# A nanobody against an actinomycete acyl dehydratase

Target, an acyl dehydratase from Actinomycetes: MELPVQTYRVTRADLVRYAGASGDFNPIHWSDRTATGVGLPGVIAHGMFTMALVGRAVAGWAGSPDAVVDFGVRFTRPVVVPDTDEGTEIEVAAVVKEVTEDGLTRLDITATCRGEKVLSQARALVRTTR

Starting nanobody: QVQLQESGGGLVQAGGSLRLSCAASGNISNIYTRGWYRQAPGKERELVAGINYDGRINYADSVKGRFTISRDNAKNTVYLQMNSLKPEDTAVYYCAVLELDAEGSGAVTLYWGQGTQVTVSS

Predicted starting complex, target first:
């Protein structure tokens, strides 16, 4: 069963805000010169920022953050964020893989940016109480 | 943790060739780019050649047509074939690996080798 797709816009301003909140000021998240100098295509989102957006989608599908029992991702590809007002978009989709006899639902999650998966092993376990 | 071991540097006459090797070992989870950087005395370290996870290759303009990067994924090794060497290629050459999601943290980490000296005499 496929869940409703969630779409999130990500801008350079979002990354500046997240750097301040997280304390992660690595210049690959705000300097194209630095990012390209280490072999990236340009400035990229923090991996944990992308994980937070996926977590927000999971909480939304579950009806509450309190219903999220387990949540995990691995980071496979960078989310490149151009220096434009439009930024980029991350699409988050999920399929229901299993509903356990204990009333838990297993989700397999796909996060894509510009048609490329940016996470692997993205999965959640949520309570189906409502 | 990723460990990098370079080999193949040395002294060579202008016009000659060298082949650098870099073996990666340790806990390797998600390599985005492997590459070679160089640093001449008094200069900043610069990218020479890189190969991305998908096999896309880029070279510094100063080495295009003379240097070739390649990889052996089974051995976790990247190579730099350097032909038609010039005195301007004299530098310490560093292997580098850019890892996404180092130790499951979501952090992007750049690992460096210890460097190997390449000296091109005129």
């Amino acid at each position: 069963m496929e869940l409703p797709v969630q779409t999130y816009r990500v801008t350079r301003a979002d990354l500046v805000r997240y750097a301040g909140a997280s304390g992660d000021f690595n210049p690959i998240h705000w300097s194209d010169r630095t990012a390209t100098g280490v072999g990236l295509p340009g400035v990229i989102a923090h991996g944990m920022f992308t994980m937070a957006l996926v977590g927000r989608a999971v909480a939304g599908w579950a009806g509450s953050p309190d219903a999220v029992v387990d949540f995990g991702v691995r980071f496979t590809r960078p989310v490149v964020v151009p220096d434009t007002d439009e930024g980029t978009e991350i699409e988050v989709a999920a399929v229901v893989k299993e509903v356990t006899e204990d009333g838990l639902t297993r989700l397999d999650i796909t996060a894509t940016c510009r048609g490329e998966k940016v996470l692997s092993q993205a999965r959640a376990l949520v309570r189906t109480t409502r | 943790q990723v460990q990098l071991q370079e080999s193949g540097g040395g002294l060579v006459q202008a016009g000659g060739s060298l082949r650098l090797s870099c073996a990666a070992s340790g806990n390797i989870s998600n390599i985005y780019t492997r590459g070679w950087y160089r640093q001449a005395p008094g200069k900043e370290r610069e990218l020479v050649a890189g190969i991305n996870y998908d096999g896309r290759i880029n070279y510094a303009d100063s080495v295009k047509g003379r240097f070739t990067i390649s990889r052996d994924n089974a051995k976790n090794t990247v190579y730099l074939q350097m032909n038609s060497l010039k005195p301007e290629d004299t530098a310490v050459y560093y292997c580098a690996v850019l890892e996404l999601d180092a130790e499951g943290s979501g952090a992007v980490t750049l690992y460096w080798g210890q460097g190997t000296q390449v000296t091109v005499s005129s």

The target site combined a loop running from Arg74 to Pro78 with a helix-and-loop stretch from Thr36 to Pro41, and Ile28, Gly47 and Met48 lay nearby. Numbering is sequential along each chain, not by antibody convention. All structures and effects on binding were computed, and none was measured. Each variant was compared with the parent, the best design up to that point.

## The contacts near Thr76 and Val38

The first variant changed threonine 33 to valine in CDR1 and tyrosine 53 to arginine in CDR2. Thr33 had grazed the target's Gly39, while Tyr53 hydrogen-bonded to its Arg77 and Glu116. The pair was predicted to be advantageous and became the parent. Val33 rested against Gly39, Arg53 bonded to the target's Thr76 side chain and backbone, and the binder's Asp54 gained a salt bridge to Arg77. These gains probably outweighed the lost contacts, though neither edit can be credited alone.

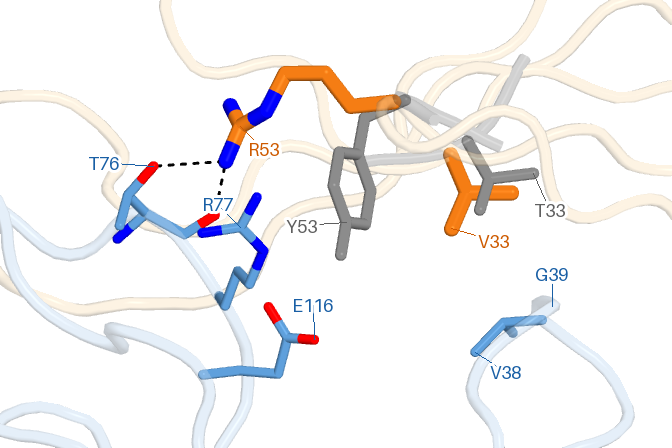
Threonine 33 to valine and tyrosine 53 to arginine, with old side chains gray, new ones orange, and target Gly39, Thr76, Arg77 and Glu116 blue. Here and below, any dashes link polar atoms that lie close in one sampled model; the text goes by what most predictions agree on, which may be fewer bonds.

Serine 105 to threonine altered a CDR3 residue that brushed the target's Met48. It was predicted to be neutral, and the parent stayed. Threonine only skimmed Met48 and Phe75.

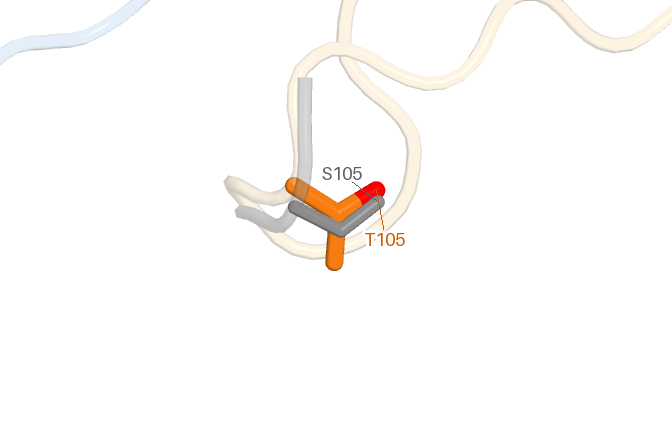
Serine 105 to threonine, with no target residue near enough to draw.

Leucine 110 to glutamine replaced a CDR3 side chain lying against the target's Val38. This variant scored above the parent and replaced it. Glutamine kept that contact, while the binder's framework Tyr37 lost its hold on Val38, so the contacts do not explain the gain.

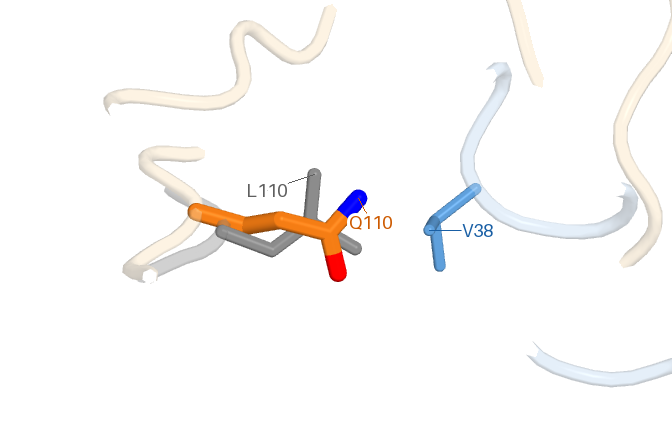
Leucine 110 to glutamine beside target Val38.

## CDR1, CDR3 and the Arg74–Phe75 segment

The next variant combined arginine 53 to lysine, aspartate 101 to methionine, glycine 106 to leucine and glutamine 110 to proline. On the target, Arg53 had held Thr76, Gly106 had skirted Gly47 and Phe75, and Gln110 had touched Val38. Asp101 had made a salt bridge to Arg74 and a hydrogen bond to the Phe75 backbone. The set was predicted to be severely damaging. No reliable complex emerged; methionine's inability to replace the carboxylate is one possible cause.

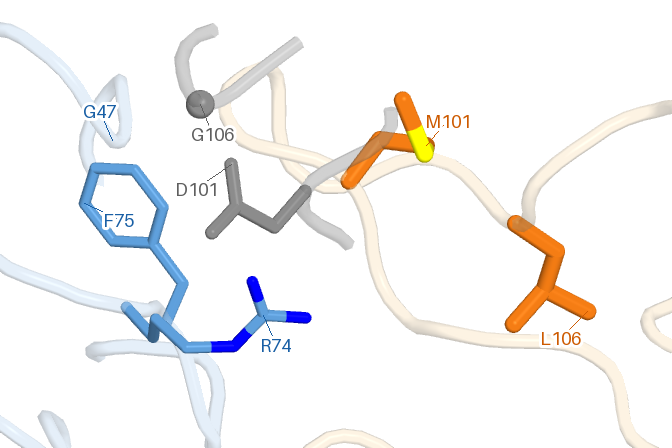
Aspartate 101 to methionine and glycine 106 to leucine, with target Gly47, Arg74 and Phe75.

Isoleucine 28 to threonine affected a CDR1 position with no lasting target contact. The edit was predicted to be tolerated but was not kept. Threonine likewise found no partner.

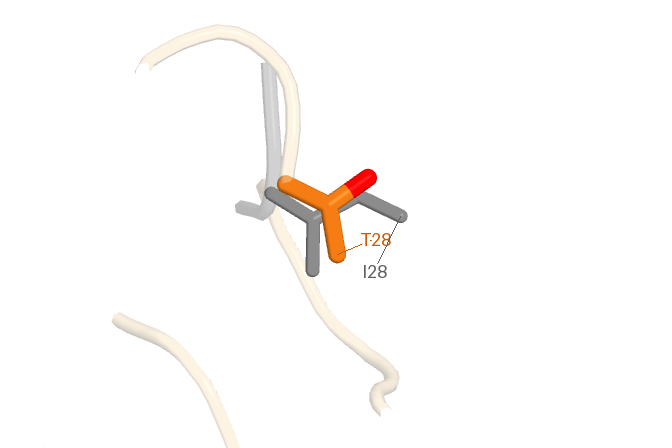
Isoleucine 28 to threonine in the binder, with no target residue in drawing range.

Serine 105 to threonine was then tried on this parent, where the serine grazed the target's Met48 and Phe75. It scored level with the parent and was set aside. The same faint contacts remained.

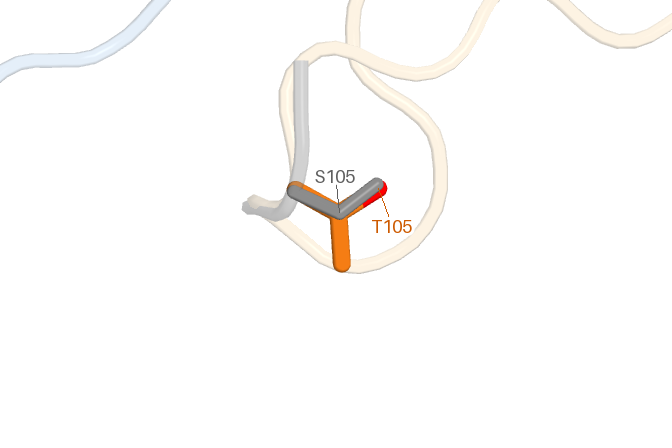
Serine 105 to threonine, without any target residue close enough to show.

Valine 33 to arginine changed the residue resting on the target's Gly39. It was expected to reduce affinity and was dropped. Arginine added a hydrogen bond to the Gly39 backbone, but the binder's Tyr32 left the target's Leu40, and the bridge from binder Asp101 to Arg74 broke. The long side chain may have shifted the whole nanobody.

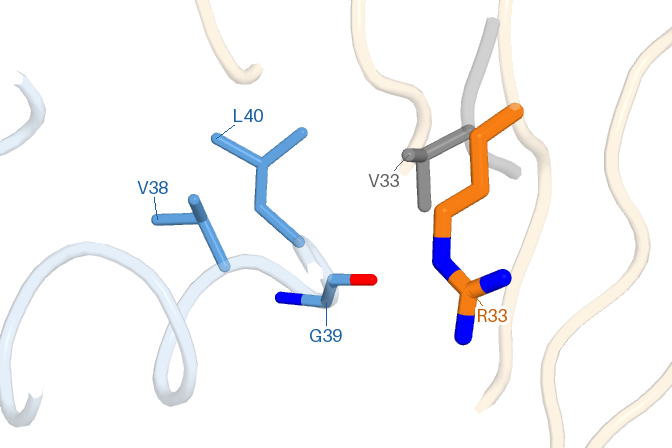
Valine 33 to arginine, with target Val38, Gly39 and Leu40.

Asparagine 30 to tyrosine came with aspartate 54 to asparagine, aspartate 101 to serine and serine 105 to arginine. Asn30 had bonded to the target's Phe75 backbone, the aspartates had paired with its Arg77 and Arg74, and Ser105 had brushed Met48 and Phe75. This variant scored far below the parent. Its binding mode was uncertain, plausibly because acids facing the target's arginines had been exchanged for neutral residues while a positive charge was added.

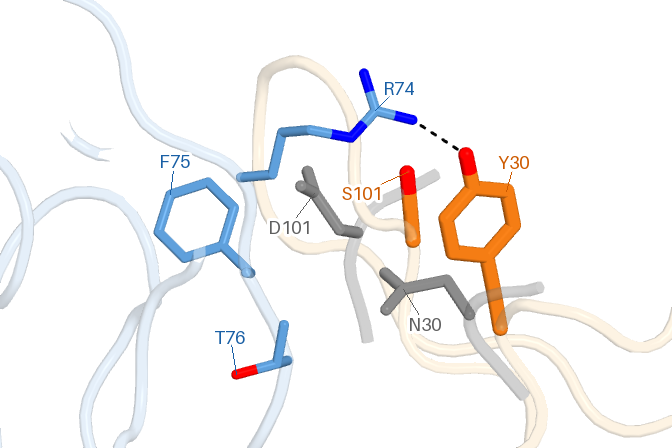
Asparagine 30 to tyrosine and aspartate 101 to serine, with target Arg74, Phe75 and Thr76.

## CDR2 and the tip of CDR3

Another variant carried asparagine 52 to aspartate, asparagine 58 to proline, glutamate 103 to aspartate and serine 105 to threonine. Asn52 and Glu103 had no steady partners; Asn58 lightly touched the target's Thr36 and Gly39, and Ser105 its Met48 and Phe75. The combination was predicted to be beneficial, and all four edits passed into the parent. None of the new residues made a firm contact, but the binder's Arg56 now bonded to the target's Gly39 and Leu40 backbone, and binder Tyr37 to that of Val38. The benefit was probably indirect, perhaps through a reshaped CDR2.

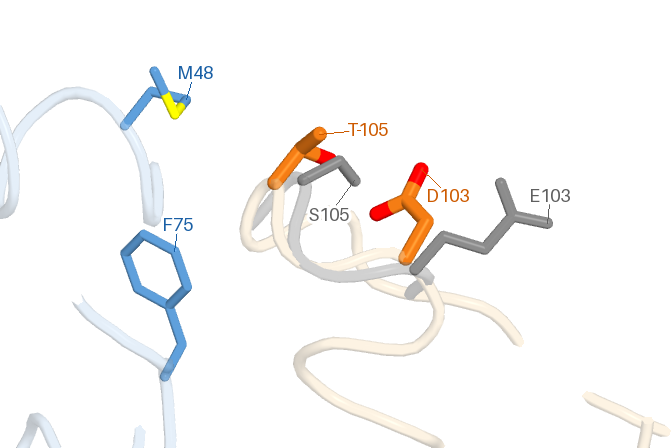
Glutamate 103 to aspartate and serine 105 to threonine, with target Met48 and Phe75.

Threonine 105 to isoleucine and glycine 106 to glutamate altered neighbours that skimmed the target's Met48, Gly47 and Phe75. Together they were expected to reduce affinity sharply. Glu106 sat near the target's Asp24, and binder Arg53 and Asp101 lost hydrogen bonds to Thr76 and Phe75. Crowding, compounded by charge repulsion, was a likely cause.

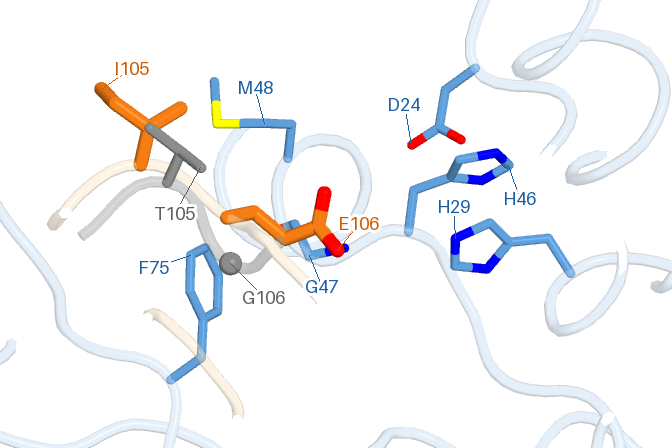
Threonine 105 to isoleucine and glycine 106 to glutamate, with target Asp24, Gly47, Met48 and Phe75.

Arginine 53 to serine was joined by threonine 105 to serine, alanine 107 to glycine and glutamine 110 to proline. Arg53 had bonded to the target's Thr76, Gln110 had lain against Val38, Thr105 had made glancing contacts, and Ala107 none that lasted. The prediction was strongly deleterious. Ser53 and Pro110 both lost touch with the target, which probably mattered more than the return to Ser105.

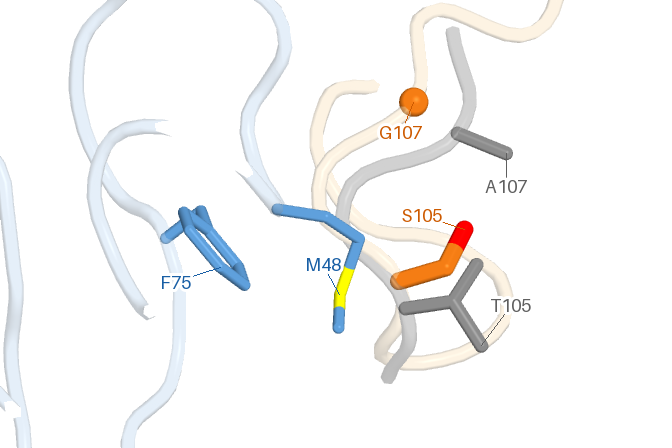
Threonine 105 to serine and alanine 107 to glycine, with target Met48 and Phe75.

## Asp101 and the CDR3 glycines

Aspartate 101 to alanine and glycine 106 to glutamine replaced, respectively, the partner of the target's Arg74 and Phe75 and a residue just reaching its Gly47 and Phe75. The variant fell far below the parent in score. Gln106 pressed against Gly47 and Phe75 and bonded to the Arg77 backbone, but Ala101 only grazed Phe75. The new contacts apparently could not make up for the lost polar ones.

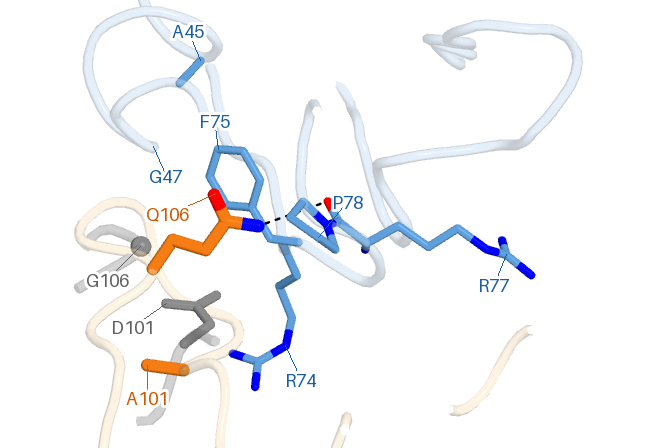
Aspartate 101 to alanine and glycine 106 to glutamine, with target Gly47, Arg74, Phe75 and Arg77.

Next came tyrosine 32 to histidine, arginine 53 to tyrosine, aspartate 101 to valine and glycine 104 to phenylalanine. Tyr32 had covered the target's Leu40, Arg77 and Pro78, Arg53 had held Thr76, and Asp101 had gripped Arg74 and Phe75, which Gly104 brushed. These edits were predicted to be highly damaging. The complex could not be modelled dependably, so blame cannot be divided.

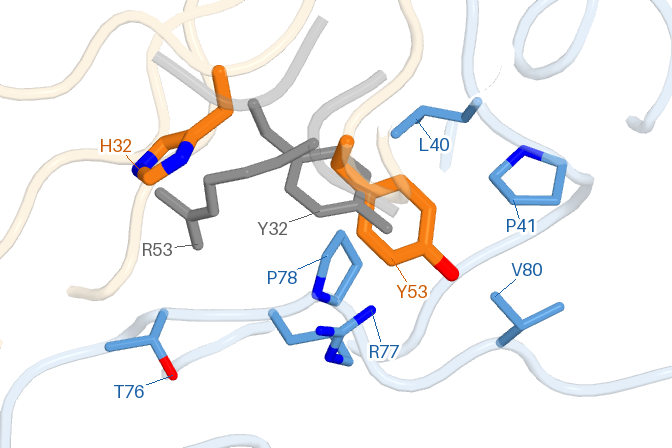
Tyrosine 32 to histidine and arginine 53 to tyrosine, with target Leu40, Thr76, Arg77 and Pro78.

Glycine 106 to asparagine was tested alone, at the position skirting the target's Gly47 and Phe75. It was predicted to be strongly deleterious. Asparagine met the target's His46, binder Asp101 let go of Phe75, and Arg53 lost its bond to the Thr76 side chain, despite new bonds elsewhere. This suggests that the loop needs glycine's small size or backbone freedom here.

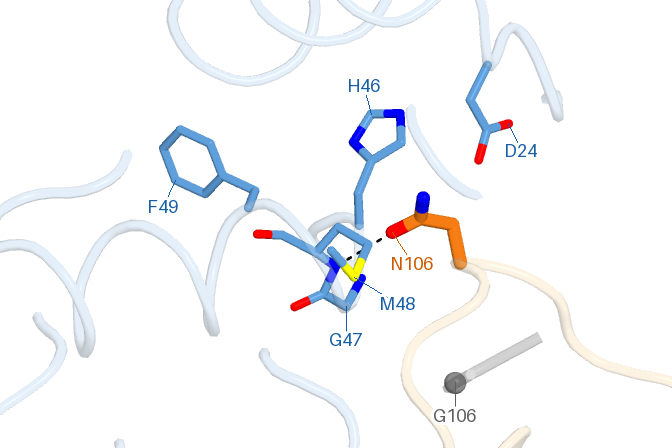
Glycine 106 to asparagine, with the old binder overlaid on the new pose near target His46, Gly47 and Met48.

Glycine 104 to isoleucine and glycine 106 to leucine changed residues lightly touching the target's Arg74, Phe75 and Gly47. A large drop in affinity was expected. Ile104 made only faint contacts and Leu106 no steady ones, while binder Asp101 and Arg53 again lost bonds to Phe75 and Thr76. Bulk seemed to displace the loop.

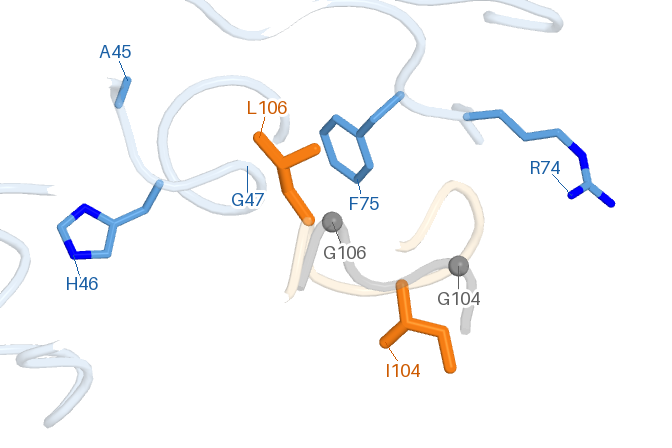
Glycine 104 to isoleucine and glycine 106 to leucine, with target Gly47, Arg74 and Phe75.

Tyrosine 32 to glutamate accompanied aspartate 101 to arginine, glycine 104 to glutamate and valine 108 to alanine. Tyr32 had lain over the target's Leu40, Arg77 and Pro78, Asp101 and Gly104 had faced Arg74 and Phe75, and Val108 had contacted target Ile28. The variant scored far below the parent. Glu32 gained a salt bridge to Arg77, but Arg101 could not pair with Arg74 and Ala108 hardly reached Ile28, losses that probably dominated.

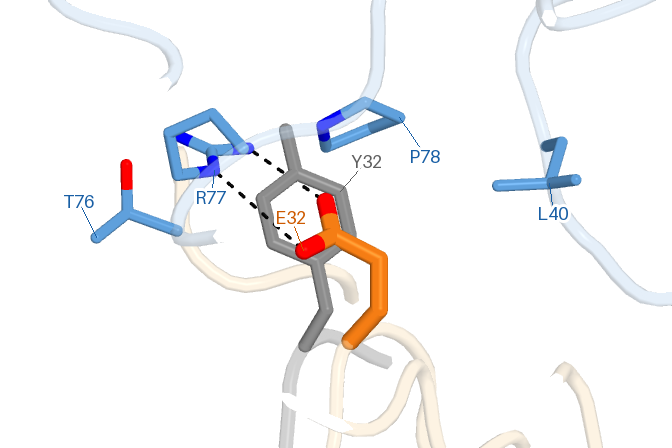
Tyrosine 32 to glutamate, with target Leu40, Thr76, Arg77 and Pro78.

## The interface as a whole

The best design was the parent that acquired Asp52, Pro58, Asp103 and Thr105 on top of Val33, Arg53 and Gln110. It scored far above the start, with a confidently predicted interface.

Final nanobody: QVQLQESGGGLVQAGGSLRLSCAASGNISNIYVRGWYRQAPGKERELVAGIDRDGRIPYADSVKGRFTISRDNAKNTVYLQMNSLKPEDTAVYYCAVLELDADGTGAVTQYWGQGTQVTVSS

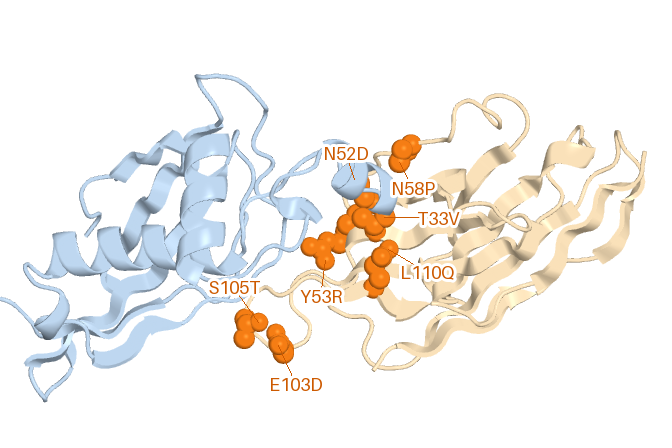
The final complex, with the target pale blue, the binder pale orange and side chains that differ from the start as orange spheres.

The predictions favored acids at binder positions 101 and 54, facing the target's Arg74 and Arg77, and long hydrogen-bond donors at 53 and 56, reaching Thr76 and the Gly39–Leu40 backbone. Every variant lacking Asp101 scored far lower, although each carried other edits. The favored design also placed aromatic Tyr32 over the target's Leu40 and Pro78, compact Val33 at Gly39, and aliphatic Leu98, Leu100 and Val108 at Val38, Thr76 and Ile28, with Gln110 beside Val38.

The predictions argued against arginine at binder position 33, against replacing Gly106 and, less directly, against enlarging Gly104. Above all, they disfavored new contacts gained at the expense of the binder's hold on the target's Arg74, Phe75 and Thr76.